The target is a DUF2116 family Zn-ribbon domain-containing protein from Belliella. Its binding site spans one face of a helix and neighbouring strands and loops, with exposed aromatic rings bordered by charged side chains.

Target sequence: MIIEKRYCKKCNEPIYGRSDKVFCDDGCRNAYNNIHRKETNDCVVKIYKQLRLNRKILEKIYTGGVGNVRVPRNKMLKLGYNFLYLTNFQVDYKGDQYEYCFDYGYLVLDKDWVLVVKDMFE

Starting sequence of the 70-residue minibinder: DDDIDFLRRFLDRARRRARRSRRGRRLLRRIERIGARLSERSRLKLFLALFHRFIRMARDNGDADLAFFQ

Structure prediction before any mutation:
């Protein structure tokens, strides 16, 4: 009877022995675990950097005006804003949607415009 | 460090609001488990990253009940 072969998670070579064996040796196990830890850390750092950049963009726009500031979404994109990154959102009783990166955010006005706001309760 | 103090204050608010829901409490337990051996700076950034994904998923699904007001 030929059983299905199992393959090392790191090097993808066949492994033999105990059914719970996942790596061909300790070297492959250590290398895989090191790569996995690095990938996780890189992801966390990327998210943090983008959220901080988003906040910096909103802060600059807000402080450059008087009160809340209307801006085109396209201008925010050109400055490096990434609308996929936020730390909070809310929809008020009128259906108005606010999205925040920390203590700065925007109200969605339409598909082309936003109103940059500051969270006064931080 | 102003950056860490800022992040700590934000995440304290986020933690209090996350406790309001079963999904939020599950998220907090996961963050505590994963971050138990990390420095404070690393724990705060991990918390932010996981919280960001939680909020983004709630927004993408239209689940306004999981959002919190500031």
């Amino acid at each position: 009877m030929i059983i299905e072969k199992r393959y090392c998670k790191k090097c993808n070579e066949p492994i033999y022995g105990r059914s719970d064996k996942v790596f061909c040796d300790d070297g492959c196990r250590n290398a895989y675990n090191n790569i996995h830890r690095k990938e996780t850390n890189d992801c966390v750092v990327k998210i943090y950097k983008q959220l901080r950049l988003n906040r910096k963009i909103l802060e600059k726009i807000y402080t450059g005006g008087v009160g809340n500031v209307r801006v085109p979404r396209n201008k925010m994109l050109k400055l490096g804003y990434n609308f996929l990154y936020l730390t909070n959102f809310q929809v008020d009783y009128k259906g108005d949607q606010y999205e925040y990166c920390f203590d700065y955010g925007y109200l969605v006005l339409d598909k082309d415009w936003v109103l940059v706001v500051k969270d006064m309760f931080e | 460090d102003d950056d860490i103090d800022f992040l700590r204050r934000f995440l304290d608010r986020a933690r209090r609001r996350a406790r309001r829901s079963r999904r939020g409490r599950r998220l907090l337990r996961r963050i505590e488990r994963i971050g138990a051996r990390l420095s404070e700076r690393s724990r705060l950034k991990l918390f932010l990253a996981l919280f960001h994904r939680f909020i983004r998923m709630a927004r993408d699904n239209g689940d306004a009940d999981l959002a919190f007001f500031q």

The binder's first helix lies against target Tyr48, Arg52 and Phe102, while its third reaches from the target helix to the stretch between Phe83 and Phe89. All structures and binding outcomes here are computed, and none is measured. Each candidate carries edits to the parent, the best binder so far.

What does Lys45→Leu do in the binder's third helix? The candidate ranks better and becomes the parent. Lysine rests against target Tyr48, and leucine keeps that contact while adding Val44. A branched hydrocarbon probably suits this nonpolar patch better than a charged chain does.

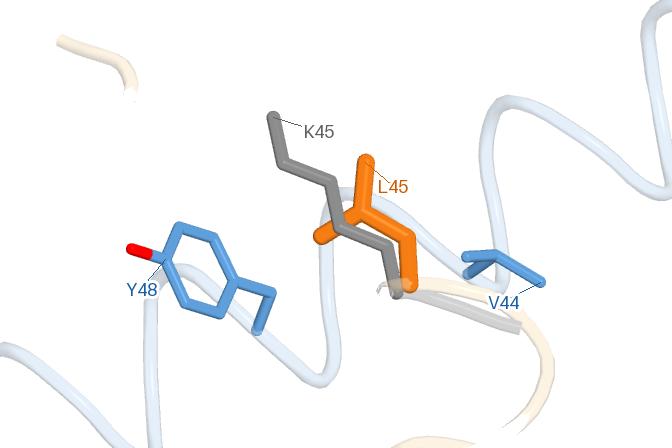
Lys45→Leu beside target Val44 and Tyr48, with the old side chain gray, the new one orange and target residues blue. Here and below, any dashes link polar atoms that lie close in one sampled model; the text goes by what most predictions agree on, which may be fewer bonds.

How do Leu7→Lys and Ala49→Val fare together? Predicted affinity decreases sharply, and no reliable binding geometry emerges. In the parent, binder Leu7 meets target Tyr48 and binder Ala49 meets target Val44. Added charge at the first contact or added bulk at the second could be responsible.

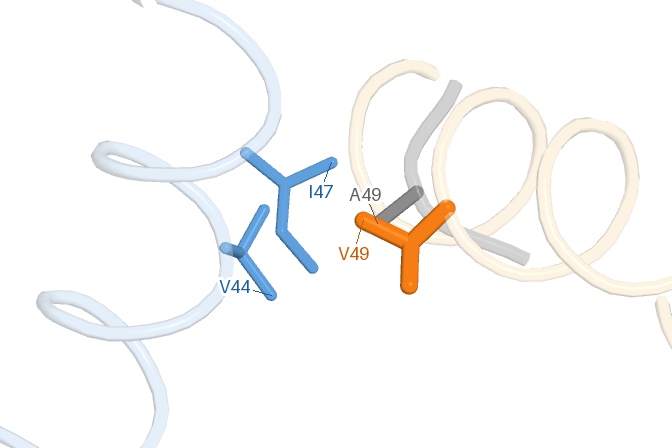
Ala49→Val near target Val44 and Ile47.

What about Phe10→Val with Ile55→Ser? This candidate ranks worse. Valine retains target Phe102 but no longer reaches Thr87. Serine forms hydrogen bonds to the backbone of target Thr87 and Asn88, but gives up isoleucine's packing against Thr87. The new polar contacts apparently do not repay shrinking two hydrophobic side chains.

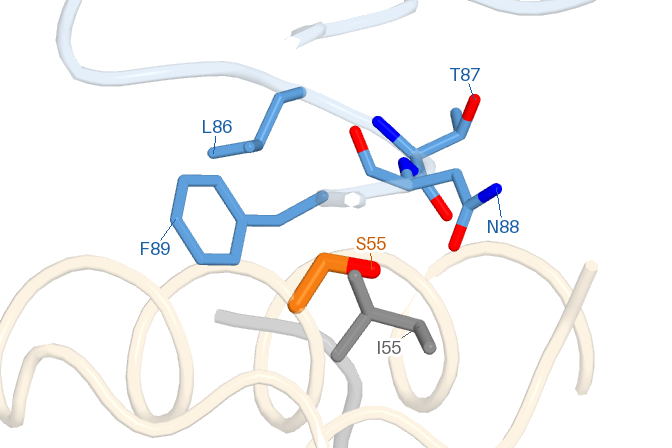
Ile55→Ser alongside target Leu86, Thr87, Asn88 and Phe89.

And Phe10→Leu on its own? It ranks far worse. Leucine touches target Arg55 and Phe102 but loses Thr87, and binder Phe6 loses its contact with target Phe102. Both replacements tried here miss Thr87, suggesting that the ring's reach matters, though the contacts leave unclear why this penalty is larger.

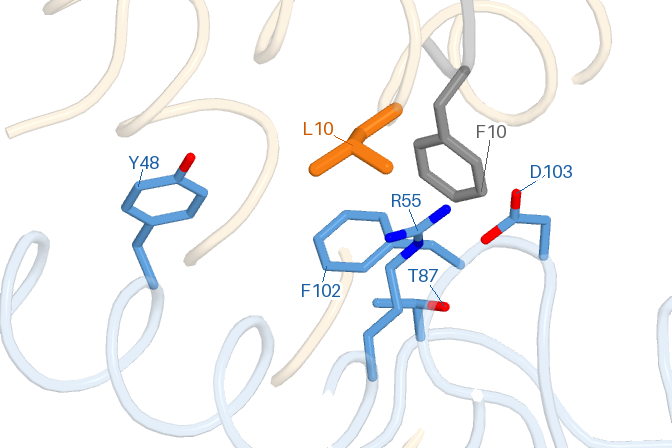
Phe10→Leu among target Arg55, Thr87 and Phe102.

What follows from Phe6→Tyr and Ala49→Tyr? The result is a large decrease in predicted affinity. Binder Tyr6 keeps target Arg52 and Phe102 and hydrogen-bonds to Arg55 and Asp103, while binder Tyr49 adds target Ile47 to the existing Val44 contact. These seemingly useful interactions do not explain the loss.

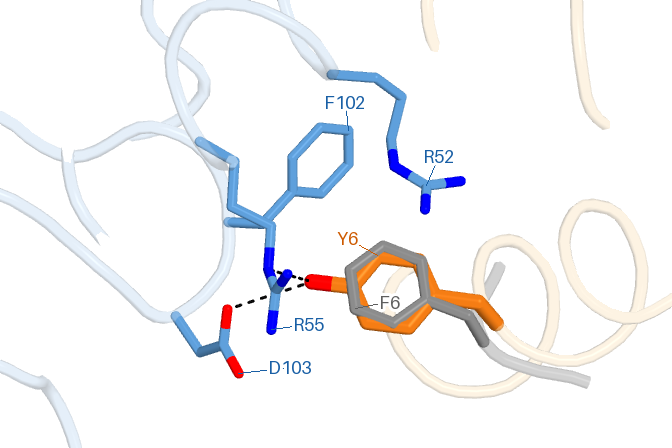
Phe6→Tyr with target Arg52, Arg55, Phe102 and Asp103.

Where do Arg59→Asn and Ala67→Leu leave the binder? It ranks far worse, with its placement uncertain. The parent's Arg59 forms a salt bridge with target Glu99, hydrogen-bonds to the Phe83 backbone and lies along Leu86 and Phe89. Short, neutral asparagine is unlikely to do all that, although enlarging binder Ala67 beside target Phe89 may also contribute.

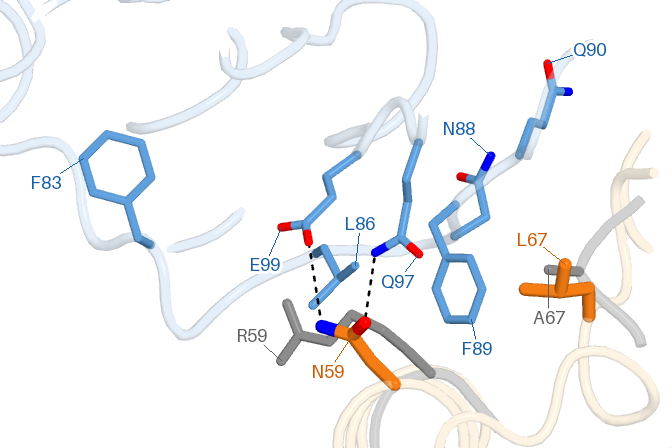
Arg59→Asn and Ala67→Leu near target Phe83, Leu86, Phe89 and Glu99.

What happens with Arg59→Lys alone? Predicted affinity is essentially unchanged, and the parent stays. Lysine preserves the salt bridge to target Glu99 and the contact with Phe89, while losing Phe83 and Leu86. A long, positively charged side chain therefore seems to be the main requirement.

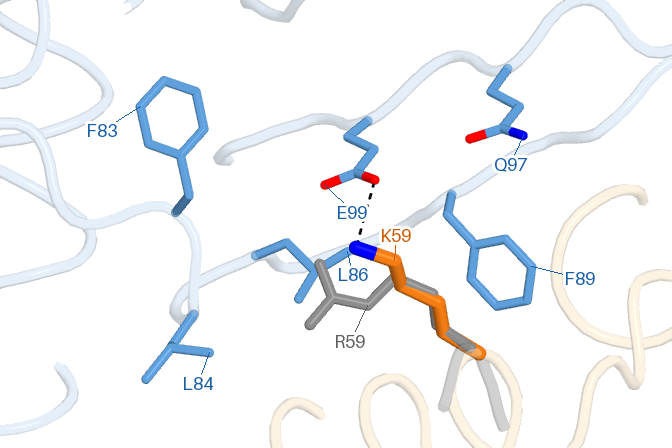
Arg59→Lys near target Phe83, Leu86, Phe89 and Glu99.

How does the binder respond to Leu48→Lys and Phe51→Tyr? It ranks much worse and cannot be placed with confidence. The parent's Leu48 nestles among target Tyr48, Leu51 and Phe102, whereas its Phe51 only grazes target Thr87. Putting a charge into that hydrophobic cluster is the likelier cause, but the pair does not separate the two effects.

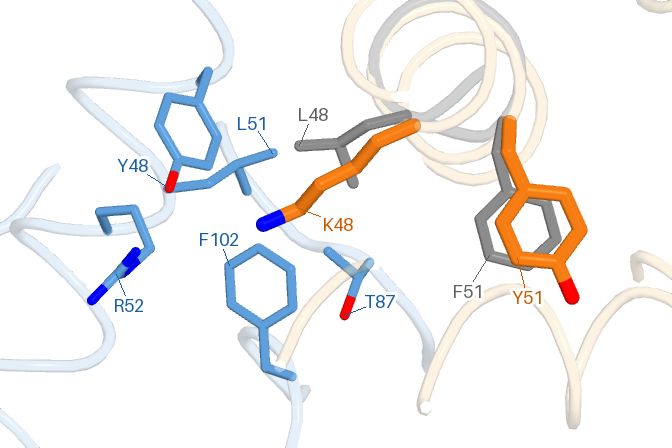
Leu48→Lys and Phe51→Tyr laid onto the parent's pose, with target Tyr48, Leu51, Thr87 and Phe102.

What comes of Leu7→Gln with Arg13→Asn? Predicted affinity decreases steeply, leaving no trustworthy model of the complex. Binder Leu7 leans on target Tyr48 in the parent, while binder Arg13 hardly reaches target Phe121. Both polar replacements of Leu7 accompany large losses, which hints at a hydrophobic preference, though neither is tested alone.

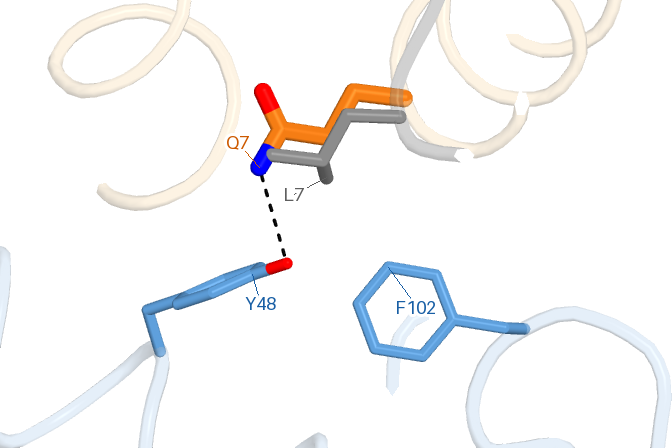
Leu7→Gln beside target Tyr48 and Phe102.

What if the edits are Phe6→Met and Arg59→Glu? The candidate ranks far worse, and its docking is unresolved. Methionine removes a ring that sits against target Arg52, Arg55 and Phe102. Glutamate reverses the charge facing target Glu99, plausibly turning attraction into repulsion.

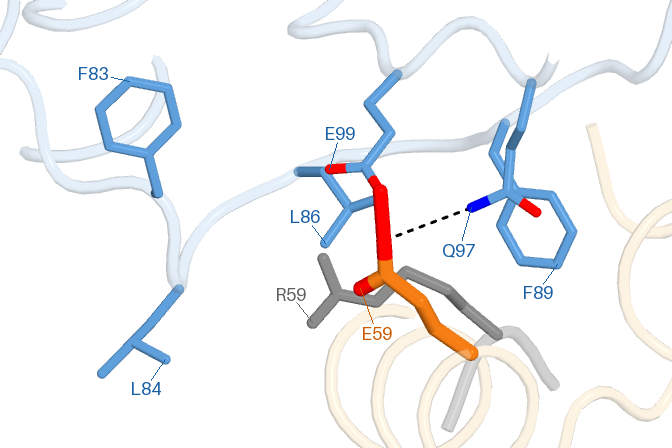
Arg59→Glu with target Leu86, Phe89 and Glu99.

How does Phe6→Tyr do when paired with Arg56→Phe? It ranks far worse, with no dependable bound arrangement. The parent's Arg56 runs along target Leu84 and Leu86, where a rigid ring may fit poorly. Tyrosine at binder position 6, next to target Phe102, now features in two large losses, making it suspect without isolating it.

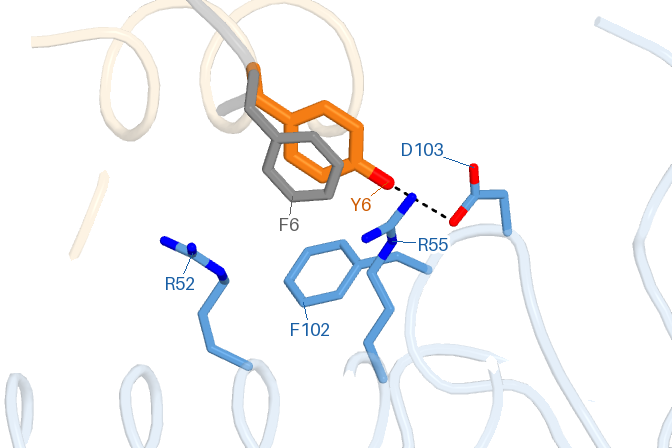
Phe6→Tyr amid target Arg52, Arg55, Phe102 and Asp103.

What is the effect of Glu32→Asp in the second helix? The ranking holds about level, and the edit is not kept. Neither side chain makes a lasting target contact, and both carry the same charge.

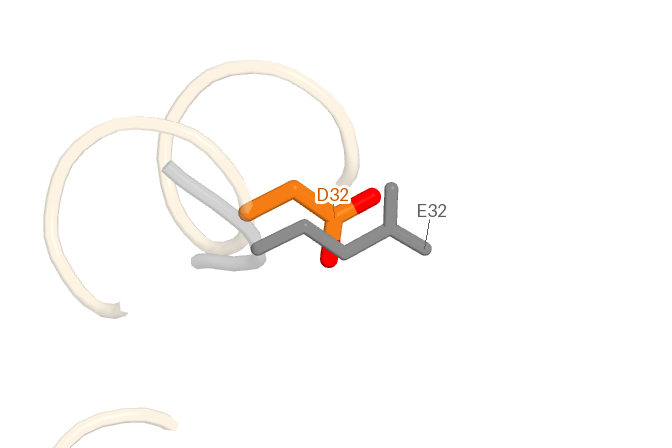
Glu32→Asp, with no target residue near enough to draw.

What do Asp3→Glu and Phe51→Leu bring? Predicted affinity increases, and both edits pass into the new parent. Glutamate keeps aspartate's salt bridge to target Arg52 and, with its longer chain, also touches and hydrogen-bonds to Tyr48. Binder position 51 only brushes target Thr87 before and after. The contacts point toward binder Glu3, but neither edit is tested separately.

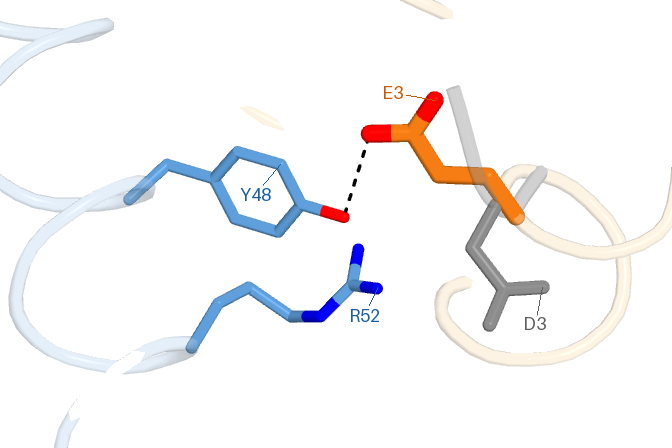
Asp3→Glu beside target Tyr48 and Arg52.

What about Ala64→His and Ala67→Asn in the binder's closing loop? The candidate ranks about the same, so the parent is retained. Neither alanine steadily engages the target in this parent. Asparagine lies against target Phe89 and hydrogen-bonds to its backbone, and histidine skims the same residue, yet no net gain appears.

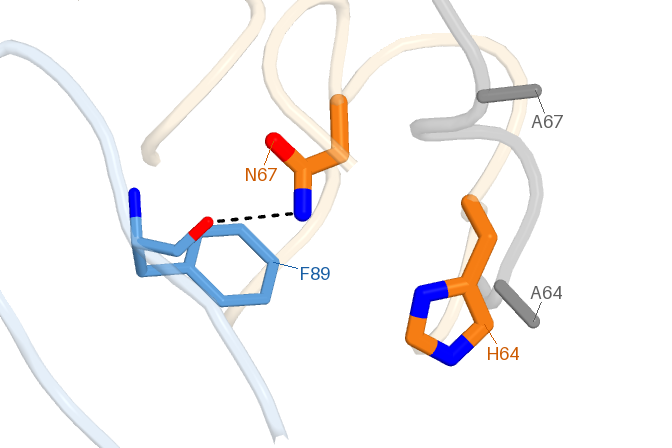
Ala67→Asn and Ala64→His near target Phe89, with the old binder laid onto the new pose.

How does Leu45→Ser compare with the parent? It ranks worse. Leucine covers target Tyr48, whereas small, polar serine loses that contact and scarcely reaches Val44. Leucine now outranks both lysine and serine in single edits, supporting a preference for hydrophobic bulk here.

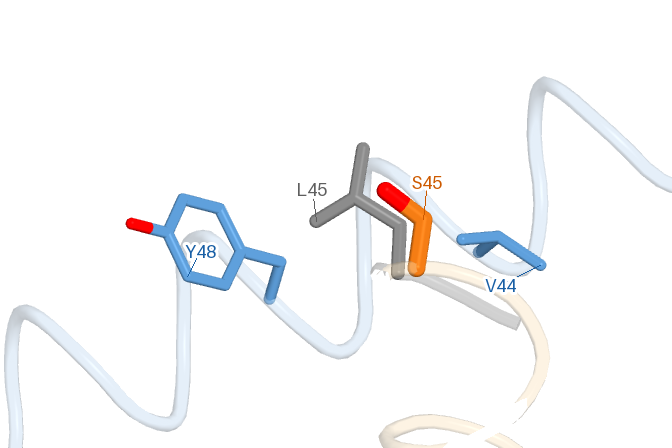
Leu45→Ser next to target Val44 and Tyr48.

What happens when Asp2→Pro accompanies Ala67→Asn? This pair ranks better and is carried forward. Where alanine has no stable contact, asparagine hydrogen-bonds to target Asn88 and the Phe89 backbone and rests on Phe89. Binder position 2 has no persistent target partner either way, but proline may suit the start of a helix. Since the earlier candidate with Ala67→Asn only ties, the credit stays with the pair.

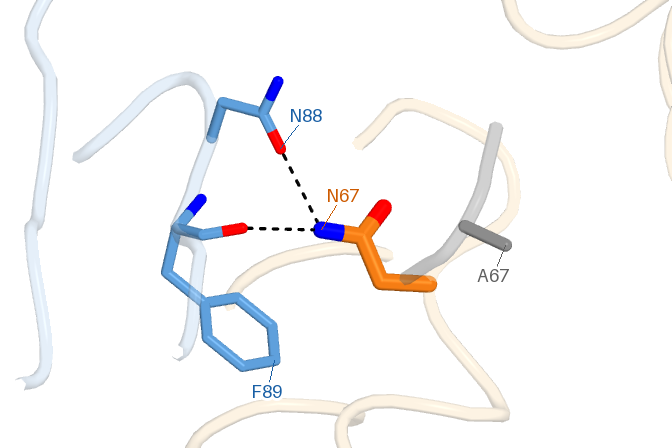
Ala67→Asn with target Asn88 and Phe89, the old binder laid onto the new pose.

What do Ile55→Met and Ala64→His do? Predicted affinity hardly moves, and neither edit is adopted. Methionine keeps target Thr87, Asn88 and Phe89 but loses Leu86, while histidine firms up a faint contact with Val91. Binder Asn67 and Phe69 lose their hydrogen bonds to target Asn88, so gains and losses may cancel.

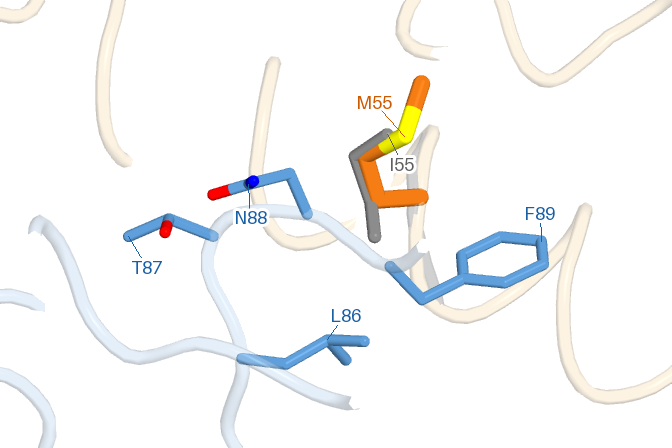
Ile55→Met along target Leu86, Thr87, Asn88 and Phe89.

How do Ser42→Glu and Met57→Arg turn out? The candidate ranks worse. Neither original residue holds a target contact. Glutamate gains a salt bridge to target Arg37, arginine finds no steady target partner, and binder Asn67 stops packing against target Phe89. These changes do not clearly account for the decline.

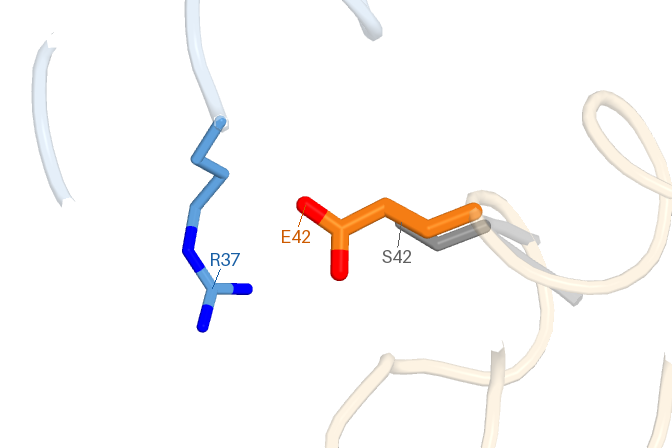
Ser42→Glu beside target Arg37.

The best design overall combines Asp2→Pro, Asp3→Glu, Lys45→Leu, Phe51→Leu and Ala67→Asn. It ranks far better than the start, and its interface is predicted with confidence.

Final sequence: DPEIDFLRRFLDRARRRARRSRRGRRLLRRIERIGARLSERSRLLLFLALLHRFIRMARDNGDADLNFFQ

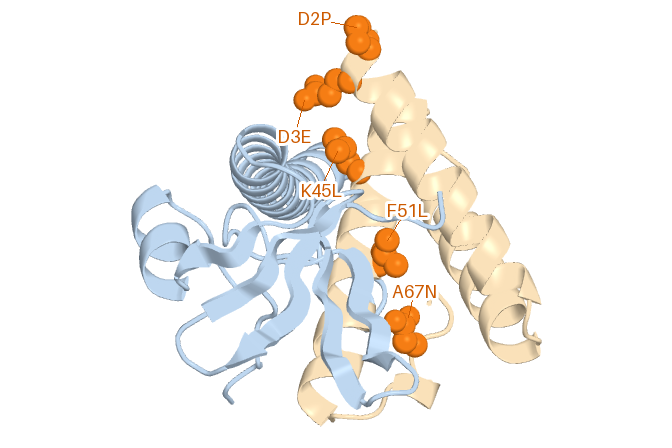
The whole final complex, with the target pale blue, the binder pale orange and side chains that differ from the start as orange spheres.

Against this target, the predictions favor a hydrophobic centre: leucines at binder positions 7, 45 and 48 around target Tyr48, and phenylalanines at binder positions 6 and 10 against target Phe102. Single edits support binder Leu45 and Phe10 most directly. The best design also keeps a small Ala49 against the target helix, and His52, Ile55 and Arg56 along target Leu84 to Phe89.

Around that centre, the predictions favor matched polar groups: a long positive side chain at binder position 59 for target Glu99 and, on the evidence of paired edits, glutamate at position 3 for target Tyr48 and Arg52 and asparagine at position 67 for target Asn88 and Phe89. They disfavor shrinking binder Phe10, placing polar or charged residues in the hydrophobic centre and, less certainly, replacing binder Phe6, enlarging Ala49 or removing the positive charge at position 59.